Client: The target is the DNA-binding transcriptional regulator GbsR, of the MarR family, from Flavobacteriales.

Target sequence: MDIKKLDESLFQDMSSHYMELYHFPPLTANIFTYLMFDFEQKGITFEQILEASCASKSSVSNALNVLQQSNYVEVISKLGERKRYYRVNKSIFKIQFQDSISKLKRNYSILERFAEKRREALDLEDEQLEKINLHLDLQKKTIGLFEETLVKINQIKNK

Starting minibinder: MSEEEVREMTKKAIEKLLGRLEYGIEIFSDMRDKGDISEEEYRELANKFINMIKEVKEKAKFIL

Predicted complex (target, then binder):
Amino acid sequence: MDIKKLDESLFQDMSSHYMELYHFPPLTANIFTYLMFDFEQKGITFEQILEASCASKSSVSNALNVLQQSNYVEVISKLGERKRYYRVNKSIFKIQFQDSISKLKRNYSILERFAEKRREALDLEDEQLEKINLHLDLQKKTIGLFEETLVKINQIKNK
Amino acid sequence: MSEEEVREMTKKAIEKLLGRLEYGIEIFSDMRDKGDISEEEYRELANKFINMIKEVKEKAKFIL
């Protein structure tokens, strides 16, 4: 895939979108965007990414390592070839939802433990307890919605 | 910790919760644009999240 065949305006808009969505640094977002344009997902070599990104070899290598370690990108080897190929992980949306669930659960645990300590240390009024319980319930319901949605996403991808 | 400090912490936690829900809708939009889901499937998933955002905002009036 040749980056010169890409709409530069669309590429920039998508890269900015991924910076915001996934909290990617600029180079990382550009590399991820370039990999998204590999519509057949045959994979793109390190050398192709390096040429397209106009960045140092070490910077590109570091960005790809981060993407690979966080599972946004996977590495594949093709039979009889020494080159490594990079592509968007086929399960990217599943991974993002799983990450969100993990973060939501961590936040819920912190809030629940803080509320417990407040209840132990203070004589909280009924209204204060009601507010705490309602807030914790909203957090729990949101986690449930994310978990329900992850199951549905997995079913859609199997089709 | 003062009542006002707890209220501010709670406000930030709710804002983070809303941001996470909005993030989920953005993922659905990307899935549709990539062709992973139909427009109908997108609306179905997004509406559930939009309804949760509405519930969080409404109940936040009491919580805060």
């Amino acid at each position: 895939m040749d980056i010169k065949k890409l709409d530069e305006s669309l590429f920039q808009d998508m890269s900015s979108h991924y910076m915001e969505l996934y909290h990617f640094p600029p180079l990382t977002a550009n590399i991820f965007t370039y990999l998204m344009f590999d519509f057949e997902q045959k994979g793109i070599t390190f050398e192709q990414i390096l040429e397209a990104s106009c960045a140092s070899k070490s910077s590109v290598s570091n960005a790809l390592n981060v993407l690979q370690q966080s599972n946004y990108v996977e590495v594949i080897s093709k039979l009889g070839e020494r080159k490594r190929y990079y592509r968007v992980n086929k399960s990217i949306f599943k991974i993002q939802f799983q990450d969100s669930i993990s973060k939501l659960k961590r936040n819920y645990s912190i809030l629940e433990r803080f509320a417990e300590k407040r209840r132990e240390a203070l004589d909280l009024e009924d209204e204060q307890l009601e507010k705490i319980n309602l807030h914790l319930d909203l957090q729990k319901k949101t986690i449930g919605l994310f978990e329900e949605t992850l199951v549905k996403i997995n079913q859609i991808k199997n089709k | 910790m003062s009542e006002e400090e707890v209220r501010e912490m709670t406000k930030k936690a709710i804002e983070k919760l809303l941001g996470r829900l909005e993030y989920g809708i953005e993922i659905f939009s990307d899935m549709r644009d990539k062709g992973d889901i139909s427009e109908e499937e997108y609306r179905e998933l997004a509406n559930k999240f939009i309804n949760m955002i509405k519930e969080v905002k409404e109940k936040a009036k009491f919580i805060l």

Consultant: Every structure and outcome here is computed, and no binding has been measured.

Client: What happens with binder edits p.Lys16Ala, p.Glu26Ala, p.Phe28Trp and p.Ile63Thr?

Consultant: This mutant ranks far worse than the start, which remains the incumbent. Ala16 and Ala26 make no lasting contact, Trp28 trades the target's Phe97 for Ile153, and Thr63 loses target His135. Shorter side chains probably leave gaps, but no single edit can be blamed.

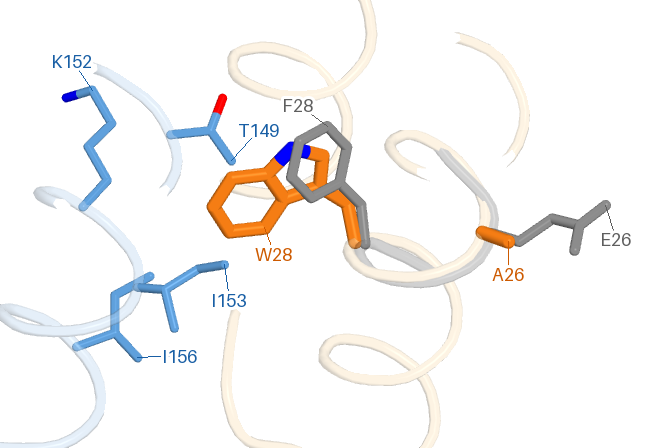
Edits p.Phe28Trp and p.Glu26Ala, with the old binder laid onto the new pose, show old side chains in gray, new in orange, and target Thr149, Lys152, Ile153 and Ile156 in blue. Dashes in these pictures mark polar contacts in a single prediction; the description keeps to bonds found in a majority of the models.

Client: And p.Glu26Met alone?

Consultant: Predicted affinity is essentially unchanged. Methionine suits the target's nonpolar Leu21, but glutamate already touches it, and no new partner appears.

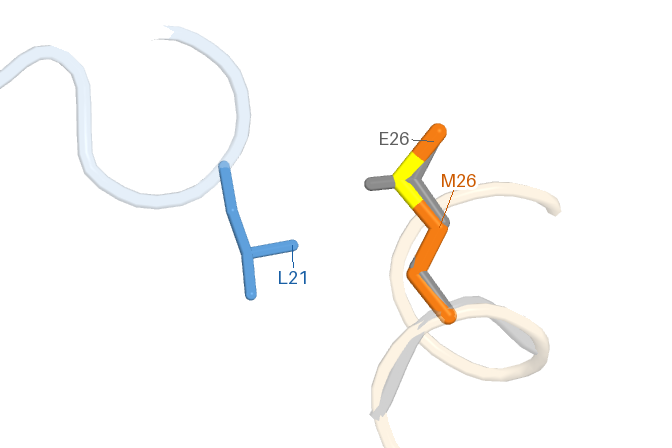
Edit p.Glu26Met is shown beside target Leu21.

Client: What about p.Leu17Tyr, p.Gly24Lys, p.Met31Phe and p.Phe62Leu?

Consultant: Predicted binding is much weaker, and the binder cannot be placed reliably. In the incumbent, Leu17 nestles against target Leu138, Gln139 and Thr142, while Gly24 grazes target Phe97. Tyrosine might crowd the first site, or lysine bury a charge at the second, though both are guesses.

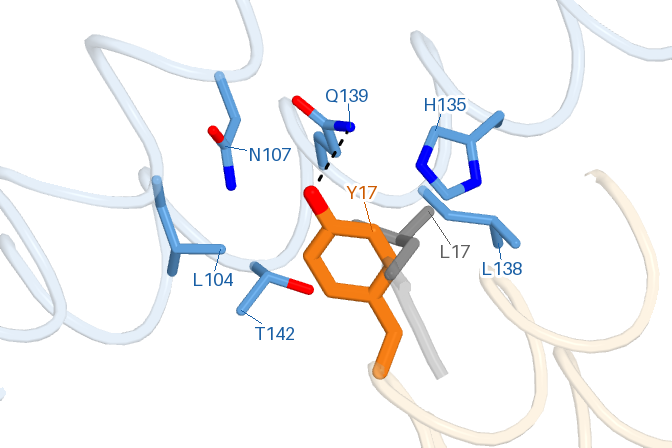
Edit p.Leu17Tyr is shown with target His135, Leu138, Gln139 and Thr142.

Client: How do p.Lys16Tyr, p.Glu41Leu, p.Phe49Tyr and p.Met52Arg fare?

Consultant: They rank about level with the incumbent. Tyr16 reaches target Leu104, Leu41 meets target Ile156, and Tyr49 hydrogen-bonds to target Thr149. Arg52 bonds to the backbone of target Lys141, but brings like charges together. With binder Lys48 also losing its salt bridge to target Glu148, gains and losses may cancel.

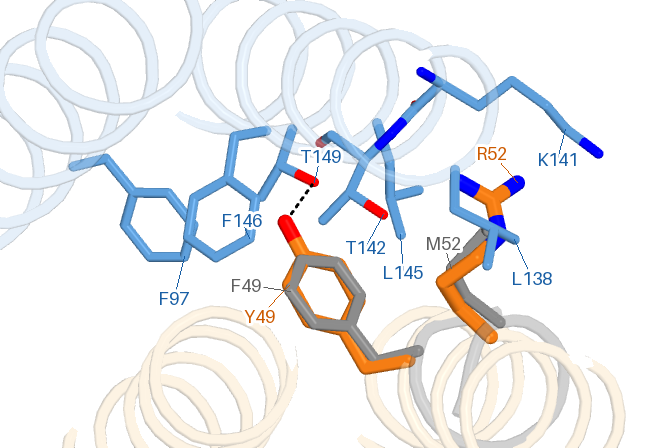
Edits p.Phe49Tyr and p.Met52Arg are shown with target Phe97, Lys141, Leu145, Phe146 and Thr149.

Client: Suppose p.Phe49Tyr comes with p.Tyr23Leu, p.Lys34Glu and p.Asp36Asn?

Consultant: The predicted effect is neutral. Tyr49 keeps phenylalanine's contacts with target Phe97, Leu145, Phe146 and Thr149, so this patch seems to accept either ring. Leu23 still meets target Leu21, while Glu34 and Asn36 only brush target Phe93.

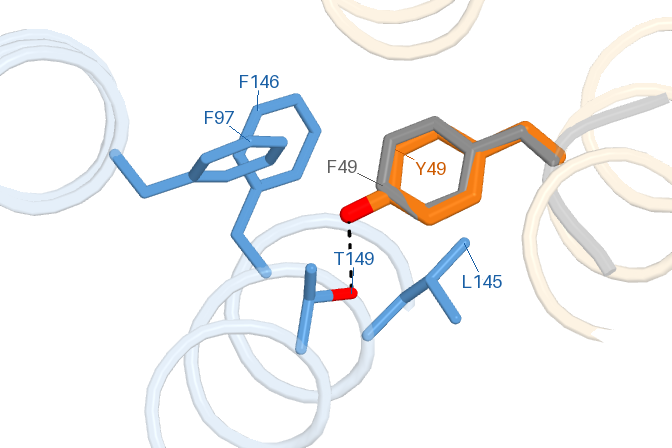
Edit p.Phe49Tyr is shown among target Phe97, Leu145, Phe146 and Thr149.

Client: What do p.Met1Tyr, p.Arg20Gln, p.Phe28Met and p.Glu41Trp do?

Consultant: The ranking hardly moves. Gln20 removes a positive charge near target Lys103 and hydrogen-bonds to Ser100, but gives up Phe146. Tyr1 stays on target Phe114, Met28 loses target Thr149, and Trp41 covers target Lys152 and Ile156. It looks like an even exchange.

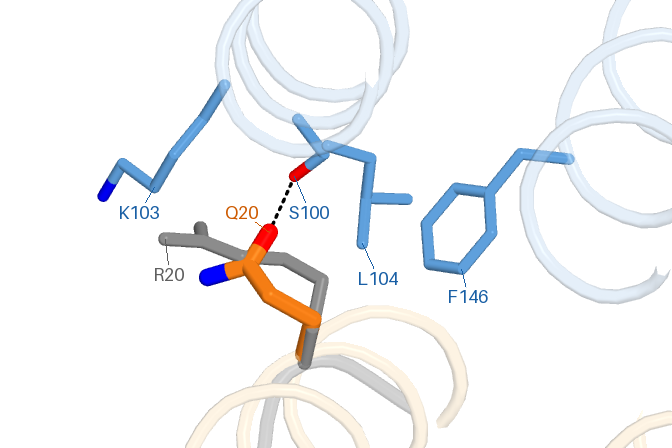
Edit p.Arg20Gln is shown with target Ser100, Lys103, Leu104 and Phe146.

Client: And p.Lys34Tyr by itself?

Consultant: It ties with the incumbent. Lysine touches only the target's Phe93, whereas tyrosine also reaches Met36 and hydrogen-bonds to Gln41. The salt bridge from binder Lys48 disappears, possibly offsetting that gain.

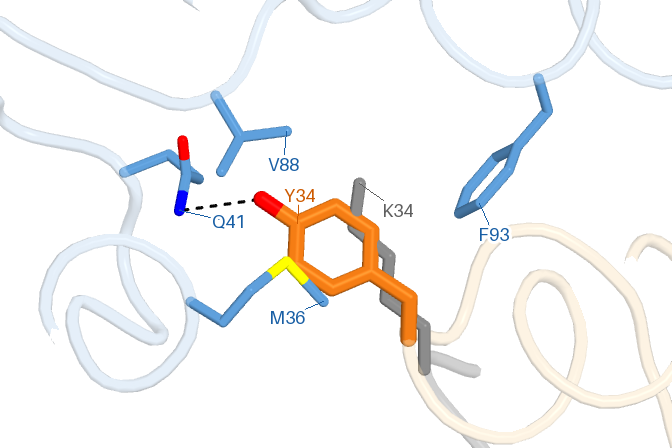
Edit p.Lys34Tyr is shown with target Met36, Gln41, Val88 and Phe93.

Client: What about p.Glu26Tyr, p.Phe28Tyr, p.Leu45Phe and p.Met52Ile?

Consultant: Predicted affinity falls sharply. The binder shifts, and the start of its first helix leaves target Phe114 and Arg118. Tyr26 and Phe45 find no stable partner, Ile52 keeps methionine's contacts, and Tyr28 hydrogen-bonds to target Thr149 but loses Phe97. The earlier mutant with Trp28 also loses Phe97, hinting that this contact matters, although neither isolates it.

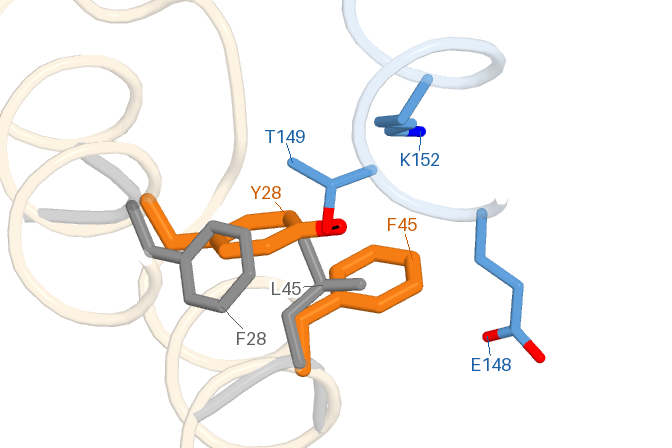
Edits p.Phe28Tyr and p.Leu45Phe are shown near target Glu148, Thr149 and Lys152, with the old binder laid onto the new pose.

Client: What does p.Tyr23His do?

Consultant: Predicted binding is much the same. The smaller ring rests on target Leu21 as tyrosine does, so the extra bulk appears dispensable.

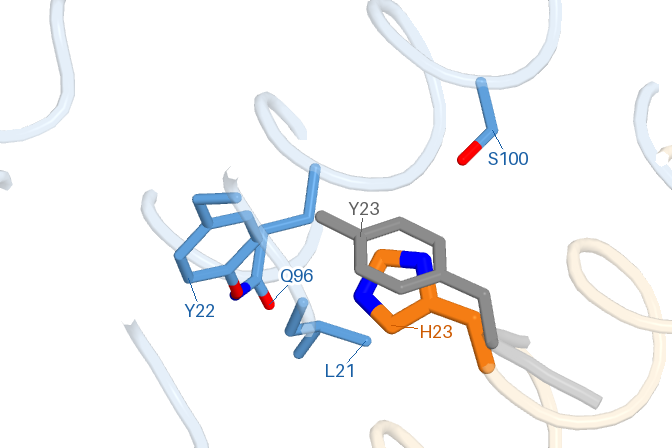
Edit p.Tyr23His is shown with target Leu21, Tyr22, Gln96 and Ser100.

Client: How about p.Gly24Trp, p.Ile37Tyr, p.Leu45Tyr and p.Lys59Glu?

Consultant: The mutant is comparable by the score. Trp24 spreads across target Gln96, Phe97 and Phe146 and hydrogen-bonds to Ser100, so this position evidently has room. Tyr45 broadens its contacts, and Glu59 removes a like charge near target Lys141. However, Tyr37 leaves target Ile156 and binder Ile27 loses target Phe97, so new contacts may simply replace old ones.

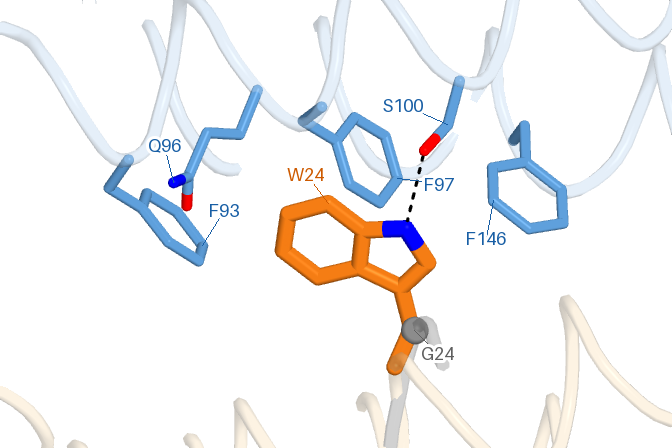
Edit p.Gly24Trp is shown with target Gln96, Phe97, Ser100 and Phe146.

Client: And p.Ala13Met, p.Arg20Trp, p.Leu21Trp and p.Phe62Asn?

Consultant: The predicted effect is strongly negative, with no dependable binding arrangement. The incumbent's Ala13, Arg20 and Leu21 sit against target Leu111, Leu104 and Thr142, respectively, and enlarging all three may overfill that helix face. Asn62 also removes a ring from beside target Leu134. The cause stays unresolved.

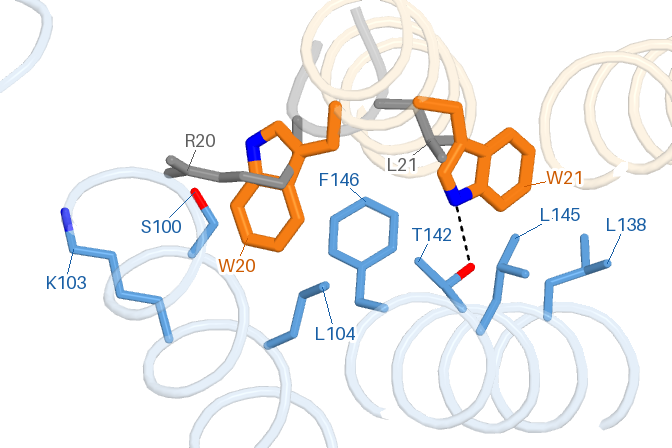
Edits p.Arg20Trp and p.Leu21Trp are shown with target Ser100, Leu104, Thr142 and Phe146.

Client: What about p.Asp36Glu?

Consultant: It ranks alongside the incumbent. This binder loop residue keeps its charge and its contact with target Phe93. Binder Lys48 again loses its salt bridge, which suggests that pairing contributes little.

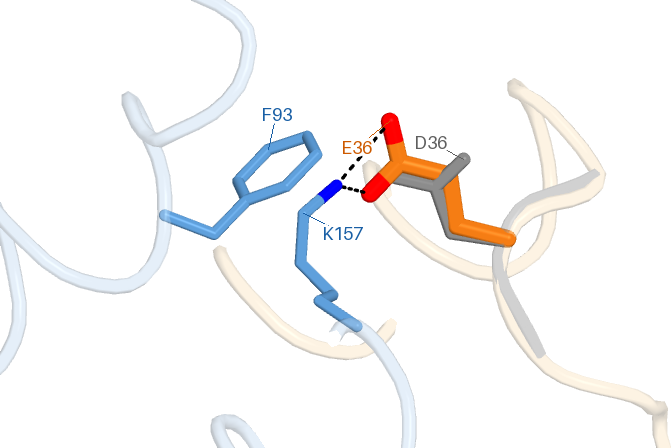
Edit p.Asp36Glu is shown with target Phe93 and Lys157.

Client: And p.Glu41Leu on its own?

Consultant: Predicted affinity holds steady. Glutamate grazes target Ile156, whereas leucine leans on target Lys152. Binder Ile37 meanwhile loses Ile156, so there is little sign of extra nonpolar burial.

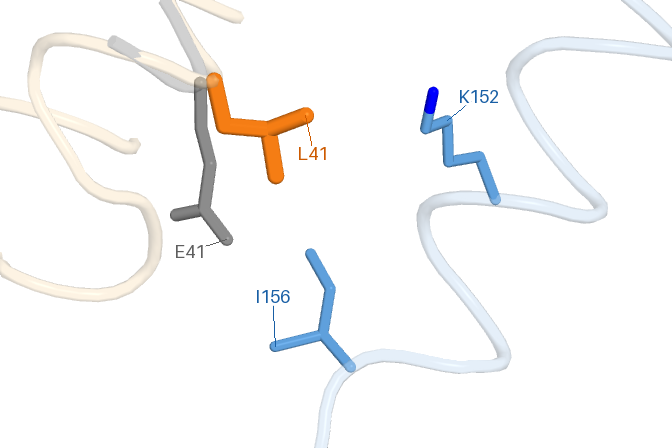
Edit p.Glu41Leu is shown with target Lys152 and Ile156.

Client: What if p.Arg20Tyr joins p.Tyr23His, p.Lys34Tyr and p.Asp36Glu?

Consultant: This mutant ranks better and becomes the incumbent, carrying all four edits forward. Tyr20 lies against target Ser100, Lys103 and Leu104 without arginine's repelling charge. His23 hydrogen-bonds to target Tyr22. Tyr34 bonds to the backbone of target Met36 and touches Phe39, Gln41 and Phe93, while Glu36 stays on Phe93. The unedited binder Glu26 now hydrogen-bonds to target His17.

The last three edits are each neutral alone, but Tyr20 is never tested alone, so the gain could come from it or from the combination.

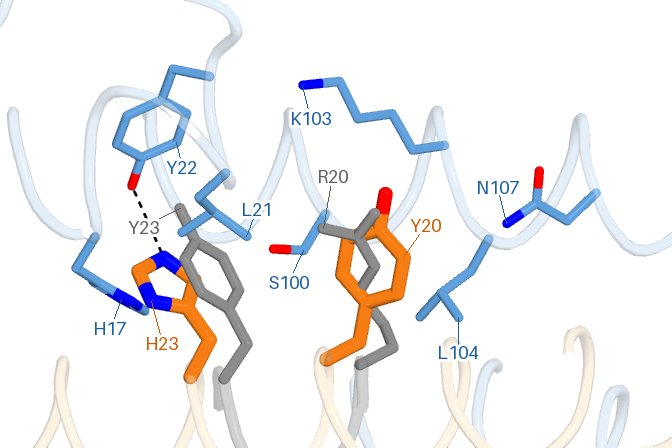
Edits p.Arg20Tyr and p.Tyr23His are shown with target Leu21, Tyr22, Ser100, Lys103 and Leu104.

Client: What does p.Glu26Met do in this background?

Consultant: Predicted affinity rises, and Met26 is kept in the new incumbent. It gives up glutamate's hydrogen bond to target His17 but lies against Met14, His17 and Tyr18, a surface suited to a flexible nonpolar chain. Binder His23 also settles against target Tyr18 and Tyr22. In the starting design, the same edit reaches only target Leu21 and is neutral, so its value apparently depends on the surrounding edits.

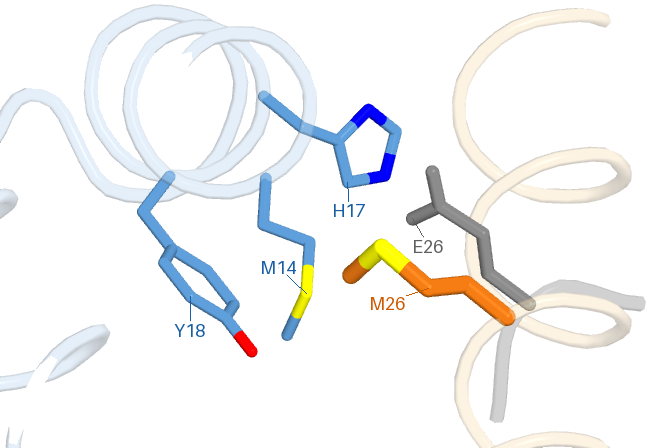
Edit p.Glu26Met is shown with target Met14, His17 and Tyr18.

Client: And p.Glu55Trp?

Consultant: There is no appreciable predicted effect, so the incumbent stays. Tryptophan touches target Leu138 and Lys141 as glutamate does, but forfeits the salt bridge to Lys141. Nonpolar contact perhaps compensates.

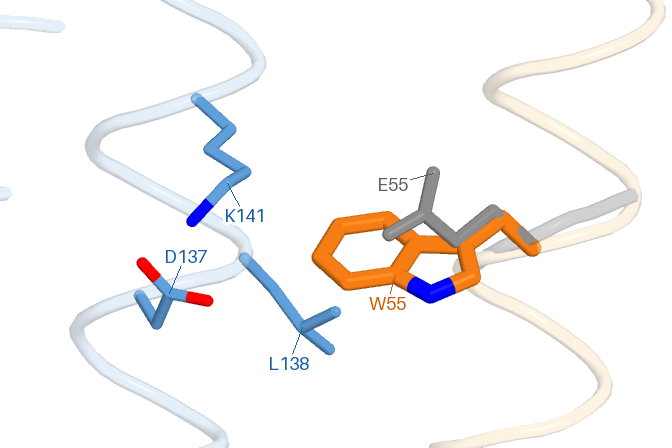
Edit p.Glu55Trp is shown with target Asp137, Leu138 and Lys141.

Client: Which design is best overall?

Consultant: The one carrying p.Arg20Tyr, p.Tyr23His, p.Glu26Met, p.Lys34Tyr and p.Asp36Glu. It ranks far better than the start, and its interface is predicted with confidence.

Final sequence: MSEEEVREMTKKAIEKLLGYLEHGIMIFSDMRDYGEISEEEYRELANKFINMIKEVKEKAKFIL

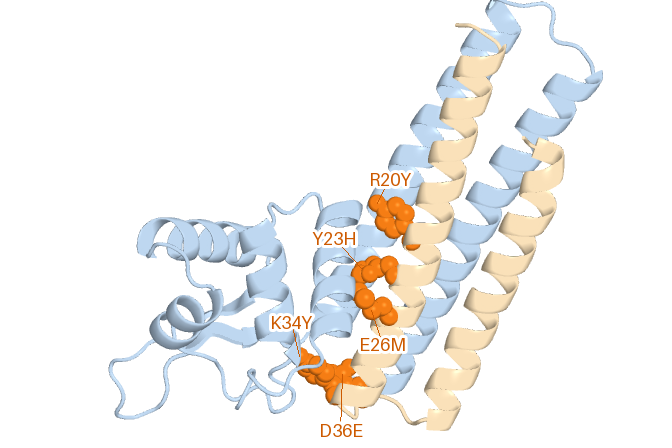
The final complex shows the target in pale blue, the binder in pale orange, and side chains that differ from the start as orange spheres.

Client: What does this target want from a binder?

Consultant: The predictions favor a long, mostly nonpolar face across both binder helices. Binder Ile27, Phe28, Met31 and Phe49 cover the patch around target Phe93, Phe97 and Thr149. Compact binder residues Ala13, Leu17 and Leu21 follow target Leu111, Leu138 and Thr142, while Met1, Val6 and Met9 hold target Phe114.

On that base, they favor binder Tyr20, His23 and Tyr34 together, uncharged rings that can combine surface contact with hydrogen bonding, and then flexible Met26 against target Met14, His17 and Tyr18. Binder positions 36, 41 and 55 look tolerant.

They disfavor mutants that add bulk at binder positions 17 or 21, or that pull position 28 off target Phe97, although those warnings come only from combined edits. An extra hydrogen bond or a larger side chain is not enough by itself to raise predicted affinity.